# Reading an antibody interface on an SDR family oxidoreductase

The surface this antibody Fv covers is largely hydrophobic. It spans the N-terminal loop, neighbouring strands and helix faces of a bacterial SDR family NAD(P)-dependent oxidoreductase, possibly just one domain of the protein. All structures and binding effects here come from computation, and none is an experimental result.

Target sequence: MALFSGITALITSGTSGIGRVTAVTFAREGGNVVISGRRQAEGEKVVAEILAAGREHGIKARFVQGDITNEASVQAAVQAAVNISGTLDFAFNNAGIELAGVSLAE

Starting design: VH: EVQLQQSGAELVKPGASVKLSCTASGFIFLIFFMHWVKQRPEQGLEWIGRIFPYSGDTKYDPKFQGKATITADTSSNAAYLQLSSLTSEDTAVYFCARAMVFIDYWGQGTLVTVSS VL: DIVLTQSPASLAVSLGQRATISCRASESVTNKYSTFLHWYQQKPGQPPKLLIYRVSNLASGIPTRFSGSGSRTDFTLTINPVEADDVATYYCQQSSSSTSAFGGGTKLEIK

A model of the two together, with the target as the first chain:
Amino acid sequence: MALFSGITALITSGTSGIGRVTAVTFAREGGNVVISGRRQAEGEKVVAEILAAGREHGIKARFVQGDITNEASVQAAVQAAVNISGTLDFAFNNAGIELAGVSLAE
Amino acid sequence: EVQLQQSGAELVKPGASVKLSCTASGFIFLIFFMHWVKQRPEQGLEWIGRIFPYSGDTKYDPKFQGKATITADTSSNAAYLQLSSLTSEDTAVYFCARAMVFIDYWGQGTLVTVSS
Amino acid sequence: DIVLTQSPASLAVSLGQRATISCRASESVTNKYSTFLHWYQQKPGQPPKLLIYRVSNLASGIPTRFSGSGSRTDFTLTINPVEADDVATYYCQQSSSSTSAFGGGTKLEIK
Repeated sequence: MALFSGITALITSGTSGIGRVTAVTFAREGGNVVISGRRQAEGEKVVAEILAAGREHGIKARFVQGDITNEASVQAAVQAAVNISGTLDFAFNNAGIELAGVSLAE
Repeated sequence: EVQLQQSGAELVKPGASVKLSCTASGFIFLIFFMHWVKQRPEQGLEWIGRIFPYSGDTKYDPKFQGKATITADTSSNAAYLQLSSLTSEDTAVYFCARAMVFIDYWGQGTLVTVSS
Repeated sequence: DIVLTQSPASLAVSLGQRATISCRASESVTNKYSTFLHWYQQKPGQPPKLLIYRVSNLASGIPTRFSGSGSRTDFTLTINPVEADDVATYYCQQSSSSTSAFGGGTKLEIK
């Protein structure tokens, strides 16, 4: 059983840098991943990388285009994560990592 | 394979400071929280705090504010716990542990004994 | 700060019987997205080991005789049947905020 089996993460700004590394690592350990970012084509490339990393565990991944400073964009990304597994367990943003639900509701 | 190797036992005098180390291998150190947990002899687990190595962001249990300082060195893949103004109440085993969502791996623990 | 209260503090159970350990949180550790309650086993002289994450999910290598249940503030760890290898102290942990806490522990013995 994989470390993050049944766990879903939202990783904002997940198309490059530490966000991308976090997304790929989470998937490799069996977690489902939603990433957000501004550029659709970059997002789709990273989703493919995430799916490849988590292929052994059959994980799911989505890209949601949006701006983390926009409430509607954040709500759409959260909904995409909930649609995958019914939960959102982990959130990573440009300031650090926060557990889902405590920080995102604010 | 994941490893967390903690530094050896410490015997220290009251009023001194001590700095404990936890060296990580087998995973990407930058993206896992590193937690520190205290366990006094025959007592339960007390969460001290944690650091996110990439950003250096720390959080502490209020009772350890001013007592504990957690740092990380990303070039050596090590987390540190510094304890200041030691008293007999600081005699304990101190564990480091890693977490992304929950703690999933613990170091072996370091015994600190504060004795006059 | 969320306080976790475990009961009982100690428990003696015959081999083959059922052990039930309670963990109660001072505030909900469940929100509309997830529940952040975990269980650890610690044998004497050893570091803690993850048993169960997010209430009821067994960690890798943990026997199915361990199970977890509960929601919001009330949680239970069940060991059924109890075996000699289960002599240990059990801790609940919450991670529902940027800070964390452990319960006071429940020591399981064989009578």

Numbering runs sequentially along each chain, rather than by an antibody scheme. Binder residues carry VH or VL, and unlabelled residues belong to the target.

At the start, CDR-H3 lies against L3, F4, F26 and F90, while CDR-H1 and CDR-H2 cover I18, T25, F92 and I97. VL meets the loops around G6 and D89. Each variant is built on and compared with the baseline, the best design so far.

## CDR-H3 and the VL rim

The first variant pairs VH V101A with VL S34D. The valine packs against F4, F26 and F90, and the serine hydrogen-bonds to D89. Predicted binding is much weaker, with no reliable pose. Alanine probably underfills the aromatic patch, and aspartate would repel D89, so either edit could be responsible.

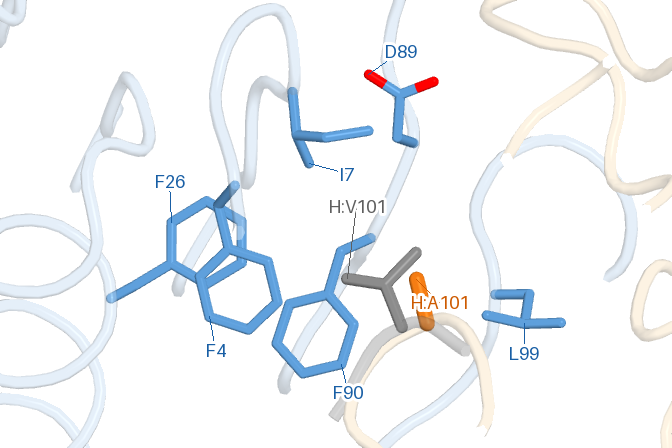
VH V101A laid onto the earlier design's pose near F4, F26 and F90, with the old side chain gray, the new one orange and target residues blue. These views use one predicted model apiece and draw its polar contacts as dashes; some don't hold up in repeat predictions, and the text doesn't count them.

VH D104R reverses the charge of a CDR-H3 residue resting on L3, while VL S95P alters a CDR-L3 position without steady target contact. Computed binding goes down sharply, and the complex cannot be placed with confidence. The charge reversal or proline's rigid backbone might disturb the loops.

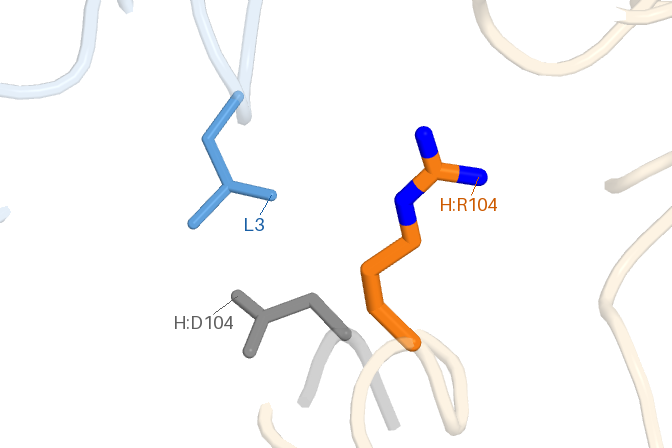
VH D104R beside L3.

Next come VL S60R, at a CDR-L2 serine that grazes M1, and VL S97N, at a CDR-L3 serine that grazes V102. This variant is predicted to bind better and becomes the baseline. VL R60 forms a salt bridge with E29, while VL N97 has no lasting contact. The new charge pair is the likelier explanation, although the edits arrive together.

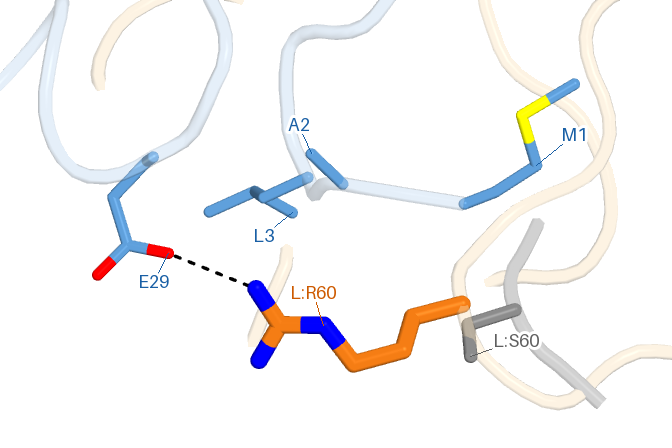
VL S60R with M1, L3 and E29.

VH M100Q changes a methionine lying against F4, F26 and F90. With it come VL F36H, which replaces a ring skimming D89, G101 and V102, and VL S95Q, at a site without steady contact. The variant comes out far behind in the prediction and has no dependable pose. Glutamine is close to methionine in length, but its amide would find few hydrogen-bond partners among phenylalanines.

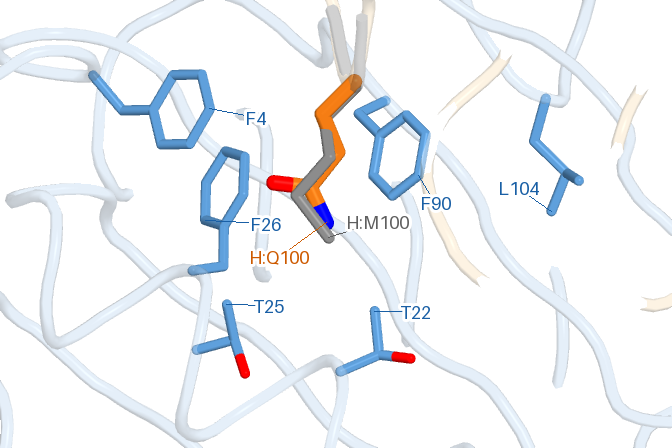
VH M100Q near F4, F26 and F90.

VH V101F enlarges the valine on the same aromatic patch. It is combined with VL F36K, at the ring skimming D89, and VL N97Y, at a residue free of steady contact. Predicted affinity decreases greatly. VH F101 keeps F26 and F90 but loses F4, VL K36 hydrogen-bonds to the D89 backbone, and VL Y97 reaches V102. Meanwhile VL S34 loses its bond to D89, and VL R54 leaves I7. The bulkier ring may displace the binder enough to outweigh the new contacts.

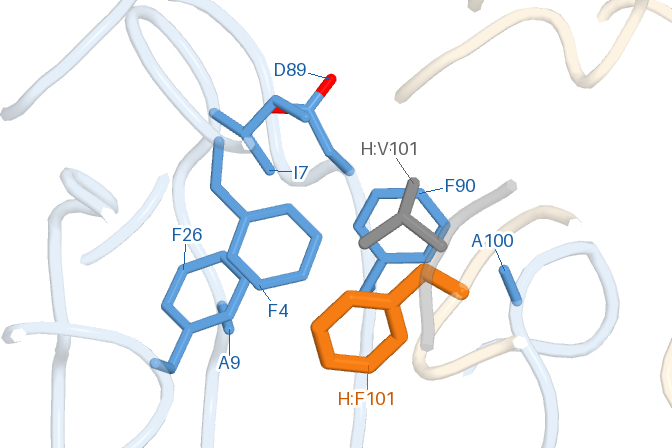
VH V101F among F4, I7, F26 and F90.

## The VH loops and the target's helix face

In CDR-H1, VH I31H replaces an isoleucine packed against I18 and T25. VH D57Y changes a CDR-H2 residue that makes no regular contact. The pair is predicted to bind far worse, and no convincing pose emerges. A flat, polar imidazole may fit this helix face less well than a branched hydrocarbon.

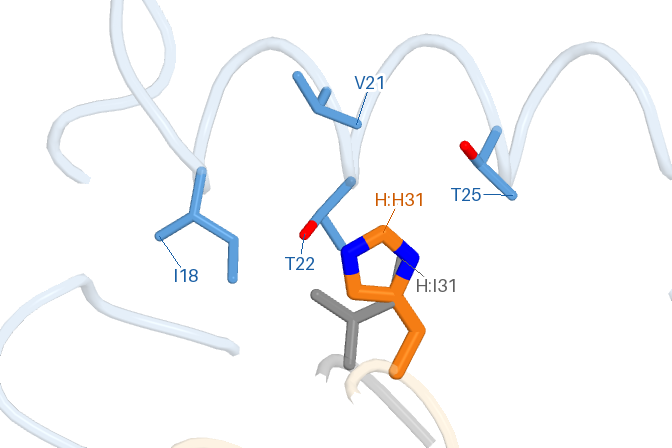
VH I31H beside I18, V21, T22 and T25.

VH V101Y revisits the valine on F4, F26 and F90. Its companion, VL R54S, removes an arginine that lies against I7, hydrogen-bonds to T87 and the G6 backbone, and forms a salt bridge with D89. Computed binding drops steeply, leaving no trustworthy pose. Tyrosine may crowd the patch, and serine has neither the reach nor the charge to maintain the arginine's network.

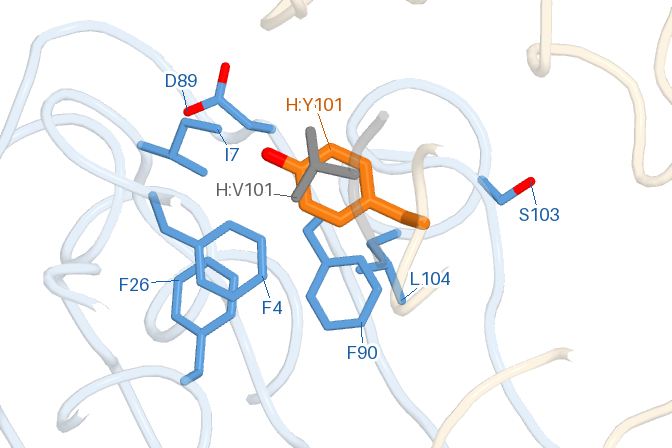
VH V101Y near F4, I7, F26 and F90.

VH F33N replaces a CDR-H1 ring that now only brushes F90 and E98, and VL S95A changes a serine without steady contact. Predicted affinity increases, and both edits enter the baseline. Neither new residue holds onto the target, but VH V101 gains contact with I7. Removing a little-used ring might let CDR-H3 settle, though the contacts cannot assign credit.

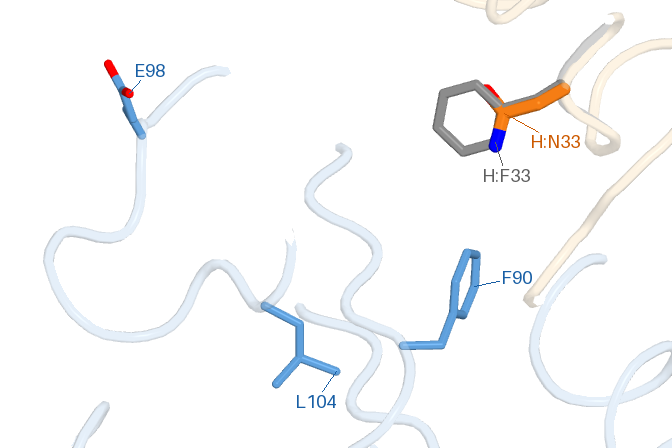
VH F33N near F90, E98 and L104.

VH L30Q alters a leucine on I18, while VH M100I alters the methionine on F4, F26 and F90. Predicted binding is weaker. Both replacements keep those partners, yet neighbouring VH V101 loses F4 and F26. Isoleucine is hydrophobic, but its branching near the backbone may shift the loop in a way that flexible methionine does not.

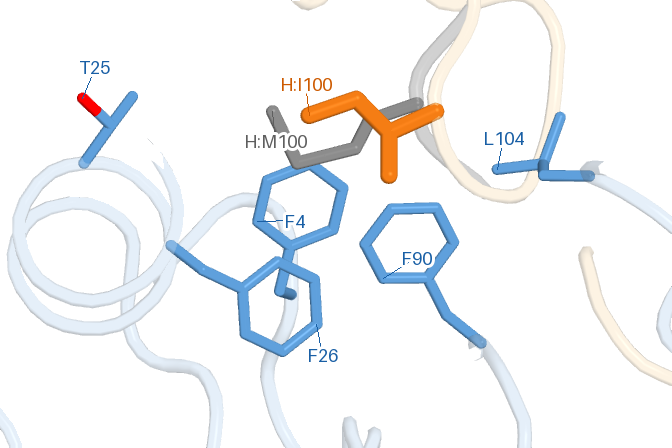
VH M100I against F4, F26 and F90.

## CDR-L1 and the loop around L88

VL Y33M changes a tyrosine that packs against V78 and L88 and shares a backbone hydrogen bond with L88. Alongside are VH I28V, at a contact with V21, and VL S98D, at a site without steady contact. The variant comes out behind in the prediction. VL M33 preserves the tyrosine's contacts, but VH V28 only grazes V21 and T25. VL R54 loses its bond to T87, while VL N97 gains V102. Slightly looser packing may explain the result.

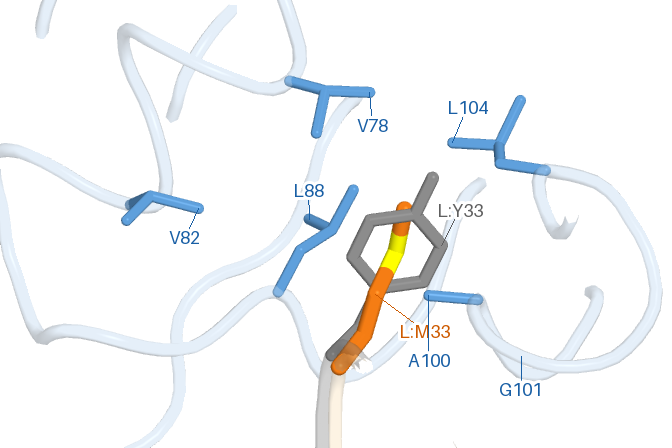
VL Y33M beside V78, V82 and L88.

VL Y33E puts a charge at that same tyrosine on V78 and L88, and VL F36L replaces the ring that brushes D89. This pair is predicted to bind worse. VL L36 reaches L99, but VL E33 hardly meets T87 and L88, and the backbone bond is gone. VL S34 also loses D89, and VH V101 loses I7. A carboxylate probably suits this hydrophobic surface poorly, especially with D89 nearby.

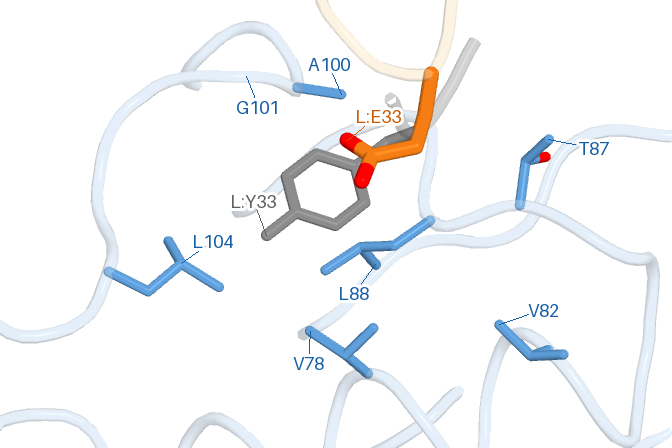
VL Y33E near V78, V82, T87 and L88.

VL T35S and VL N97S change residues that have no steady hold on the target. Predicted binding is essentially unchanged, and the baseline stays. Neither serine picks up a partner. Since VL N97S undoes an earlier edit at no apparent cost, it supports the inference that VL S60R drove that earlier gain.

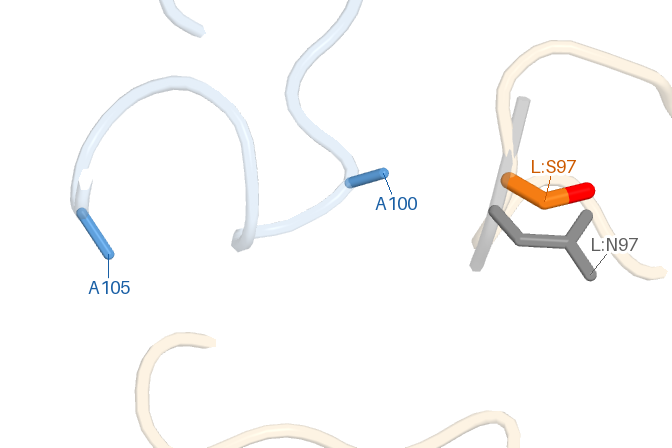
VL N97S near A100 and A105.

## The aromatic contacts and their neighbours

VH F52V shrinks a CDR-H2 ring on F92, and VH F102K replaces a CDR-H3 ring on L3 and F4. Predicted affinity decreases substantially. VH V52 touches G96 instead of F92, and VH K102 makes only a hydrogen bond to the L3 backbone. That bond is probably poor compensation for the lost aromatic packing.

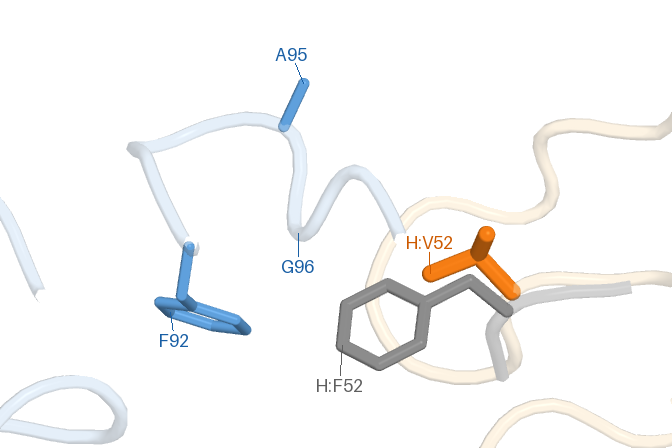
VH F52V near F92, A95 and G96.

VH F102W enlarges the ring on L3 and F4, while VL F36E changes the ring at the edge of D89. Computed binding goes down a long way, without a credible pose. The indole could be too large, and the glutamate could repel D89, but this variant cannot separate the two.

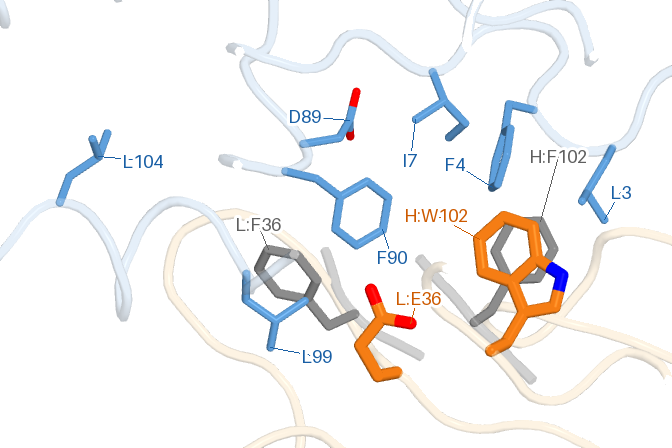
VH F102W and VL F36E with L3, F4, I7 and D89.

VH F102W, again at the L3 and F4 contact, now accompanies VH L30G and VL R60G. These change the leucine on I18 and the arginine paired with E29. Predicted binding is far weaker. Both glycines lose their partners, and VH W102 touches F4 and I7 but leaves L3. VH V101 loses I7 and F26, and VL R54 loses its bond to G6. Tryptophan may push its neighbours aside, compounding the loss of the leucine and arginine side chains.

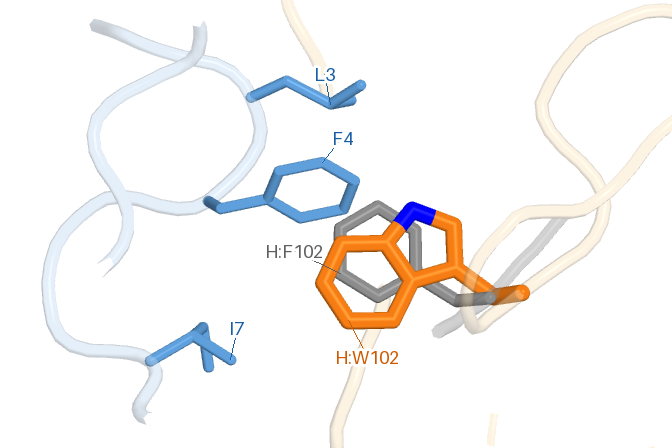
VH F102W against L3, F4 and I7.

VH M100N changes the methionine on F4, F26 and F90, and VL S34K changes the serine bonded to D89. VL Y53I replaces a framework tyrosine that rests on I7 and hydrogen-bonds to the S5 backbone. The variant falls far behind in the prediction, and its pose is uncertain. Lysine could in principle pair with D89, but asparagine is short and polar for the aromatic patch, and isoleucine lacks tyrosine's hydroxyl.

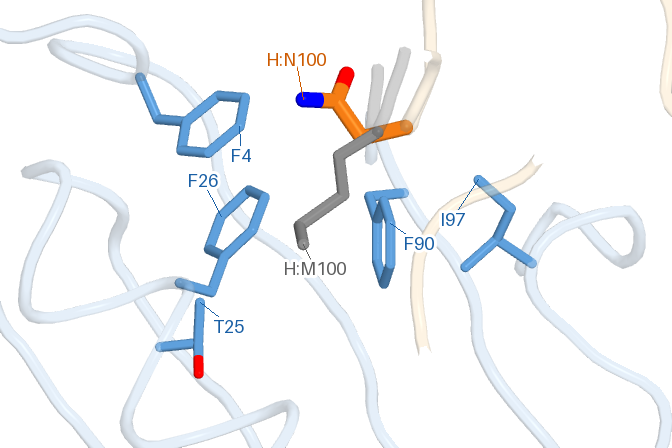
VH M100N near F4, F26 and F90.

VH F52Y adds a hydroxyl to the ring on F92. VL N57Q and VL S96V change residues without steady target contact. Predicted binding is stronger, and all three edits join the baseline. VH Y52 keeps F92 and also reaches I97, and VH F32 gains T25, while the edited VL residues still lack partners. Closer VH packing is a plausible cause, though no edit is isolated.

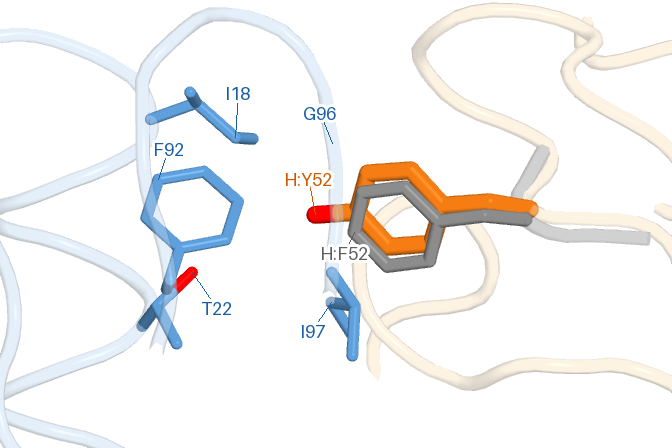
VH F52Y with F92, G96 and I97.

VH I31N replaces the isoleucine on I18 and T25, together with VL N31Q at a CDR-L1 site without regular contact. The variant is predicted to bind much worse, and no pose is well supported. As with histidine, a polar residue at VH position 31 probably covers the helix face poorly.

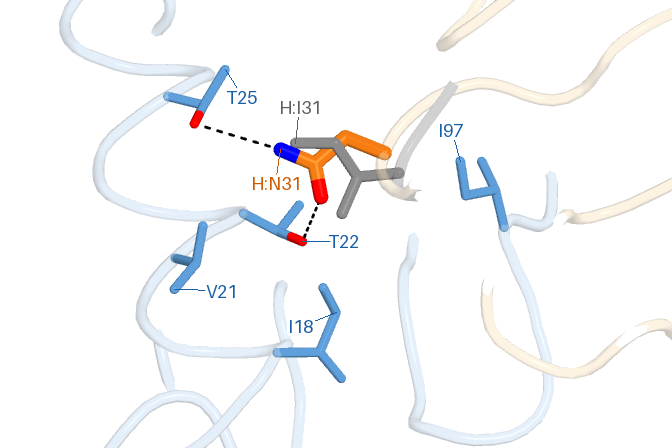
VH I31N beside I18, T22 and T25.

## The whole interface

The best design is the variant that introduces VH F52Y. It carries VH F33N and F52Y with VL N57Q, S60R, S95A, S96V and S97N. It is predicted to bind far better than the start, with a confidently modelled interface.

Final design: VH: EVQLQQSGAELVKPGASVKLSCTASGFIFLIFNMHWVKQRPEQGLEWIGRIYPYSGDTKYDPKFQGKATITADTSSNAAYLQLSSLTSEDTAVYFCARAMVFIDYWGQGTLVTVSS VL: DIVLTQSPASLAVSLGQRATISCRASESVTNKYSTFLHWYQQKPGQPPKLLIYRVSQLARGIPTRFSGSGSRTDFTLTINPVEADDVATYYCQQAVNSTSAFGGGTKLEIK

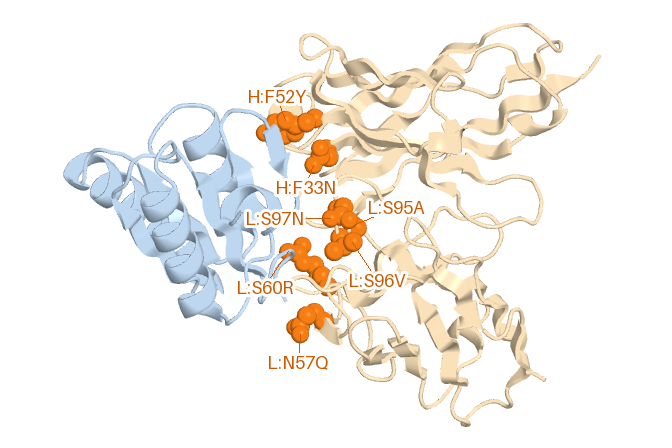
The final complex, with the target pale blue, the binder pale orange and side chains that differ from the start as orange spheres.

Because edits always come in groups, the preferences at single positions remain inferences. The predictions favor a closely fitted hydrophobic centre on L3, F4, I7, F26 and F90: flexible VH M100, compact VH V101 and aromatic VH F102. Around it, they favor aliphatic VH I31 on I18 and T25, a ring at VH position 52 on F92 and I97, and VL Y33 on V78, V82 and L88.

The polar edge suits VL S34 and VL R54 at D89, with VL R54 and VL Y53 also bonding to the backbone of G6 and S5, respectively. VL R60 appears useful near E29, although that salt bridge is not among the final model's steady contacts.

The predictions argue against polar or charged replacements on the hydrophobic patches, against resizing VH V101 or enlarging VH F102, and against acidic side chains beside D89.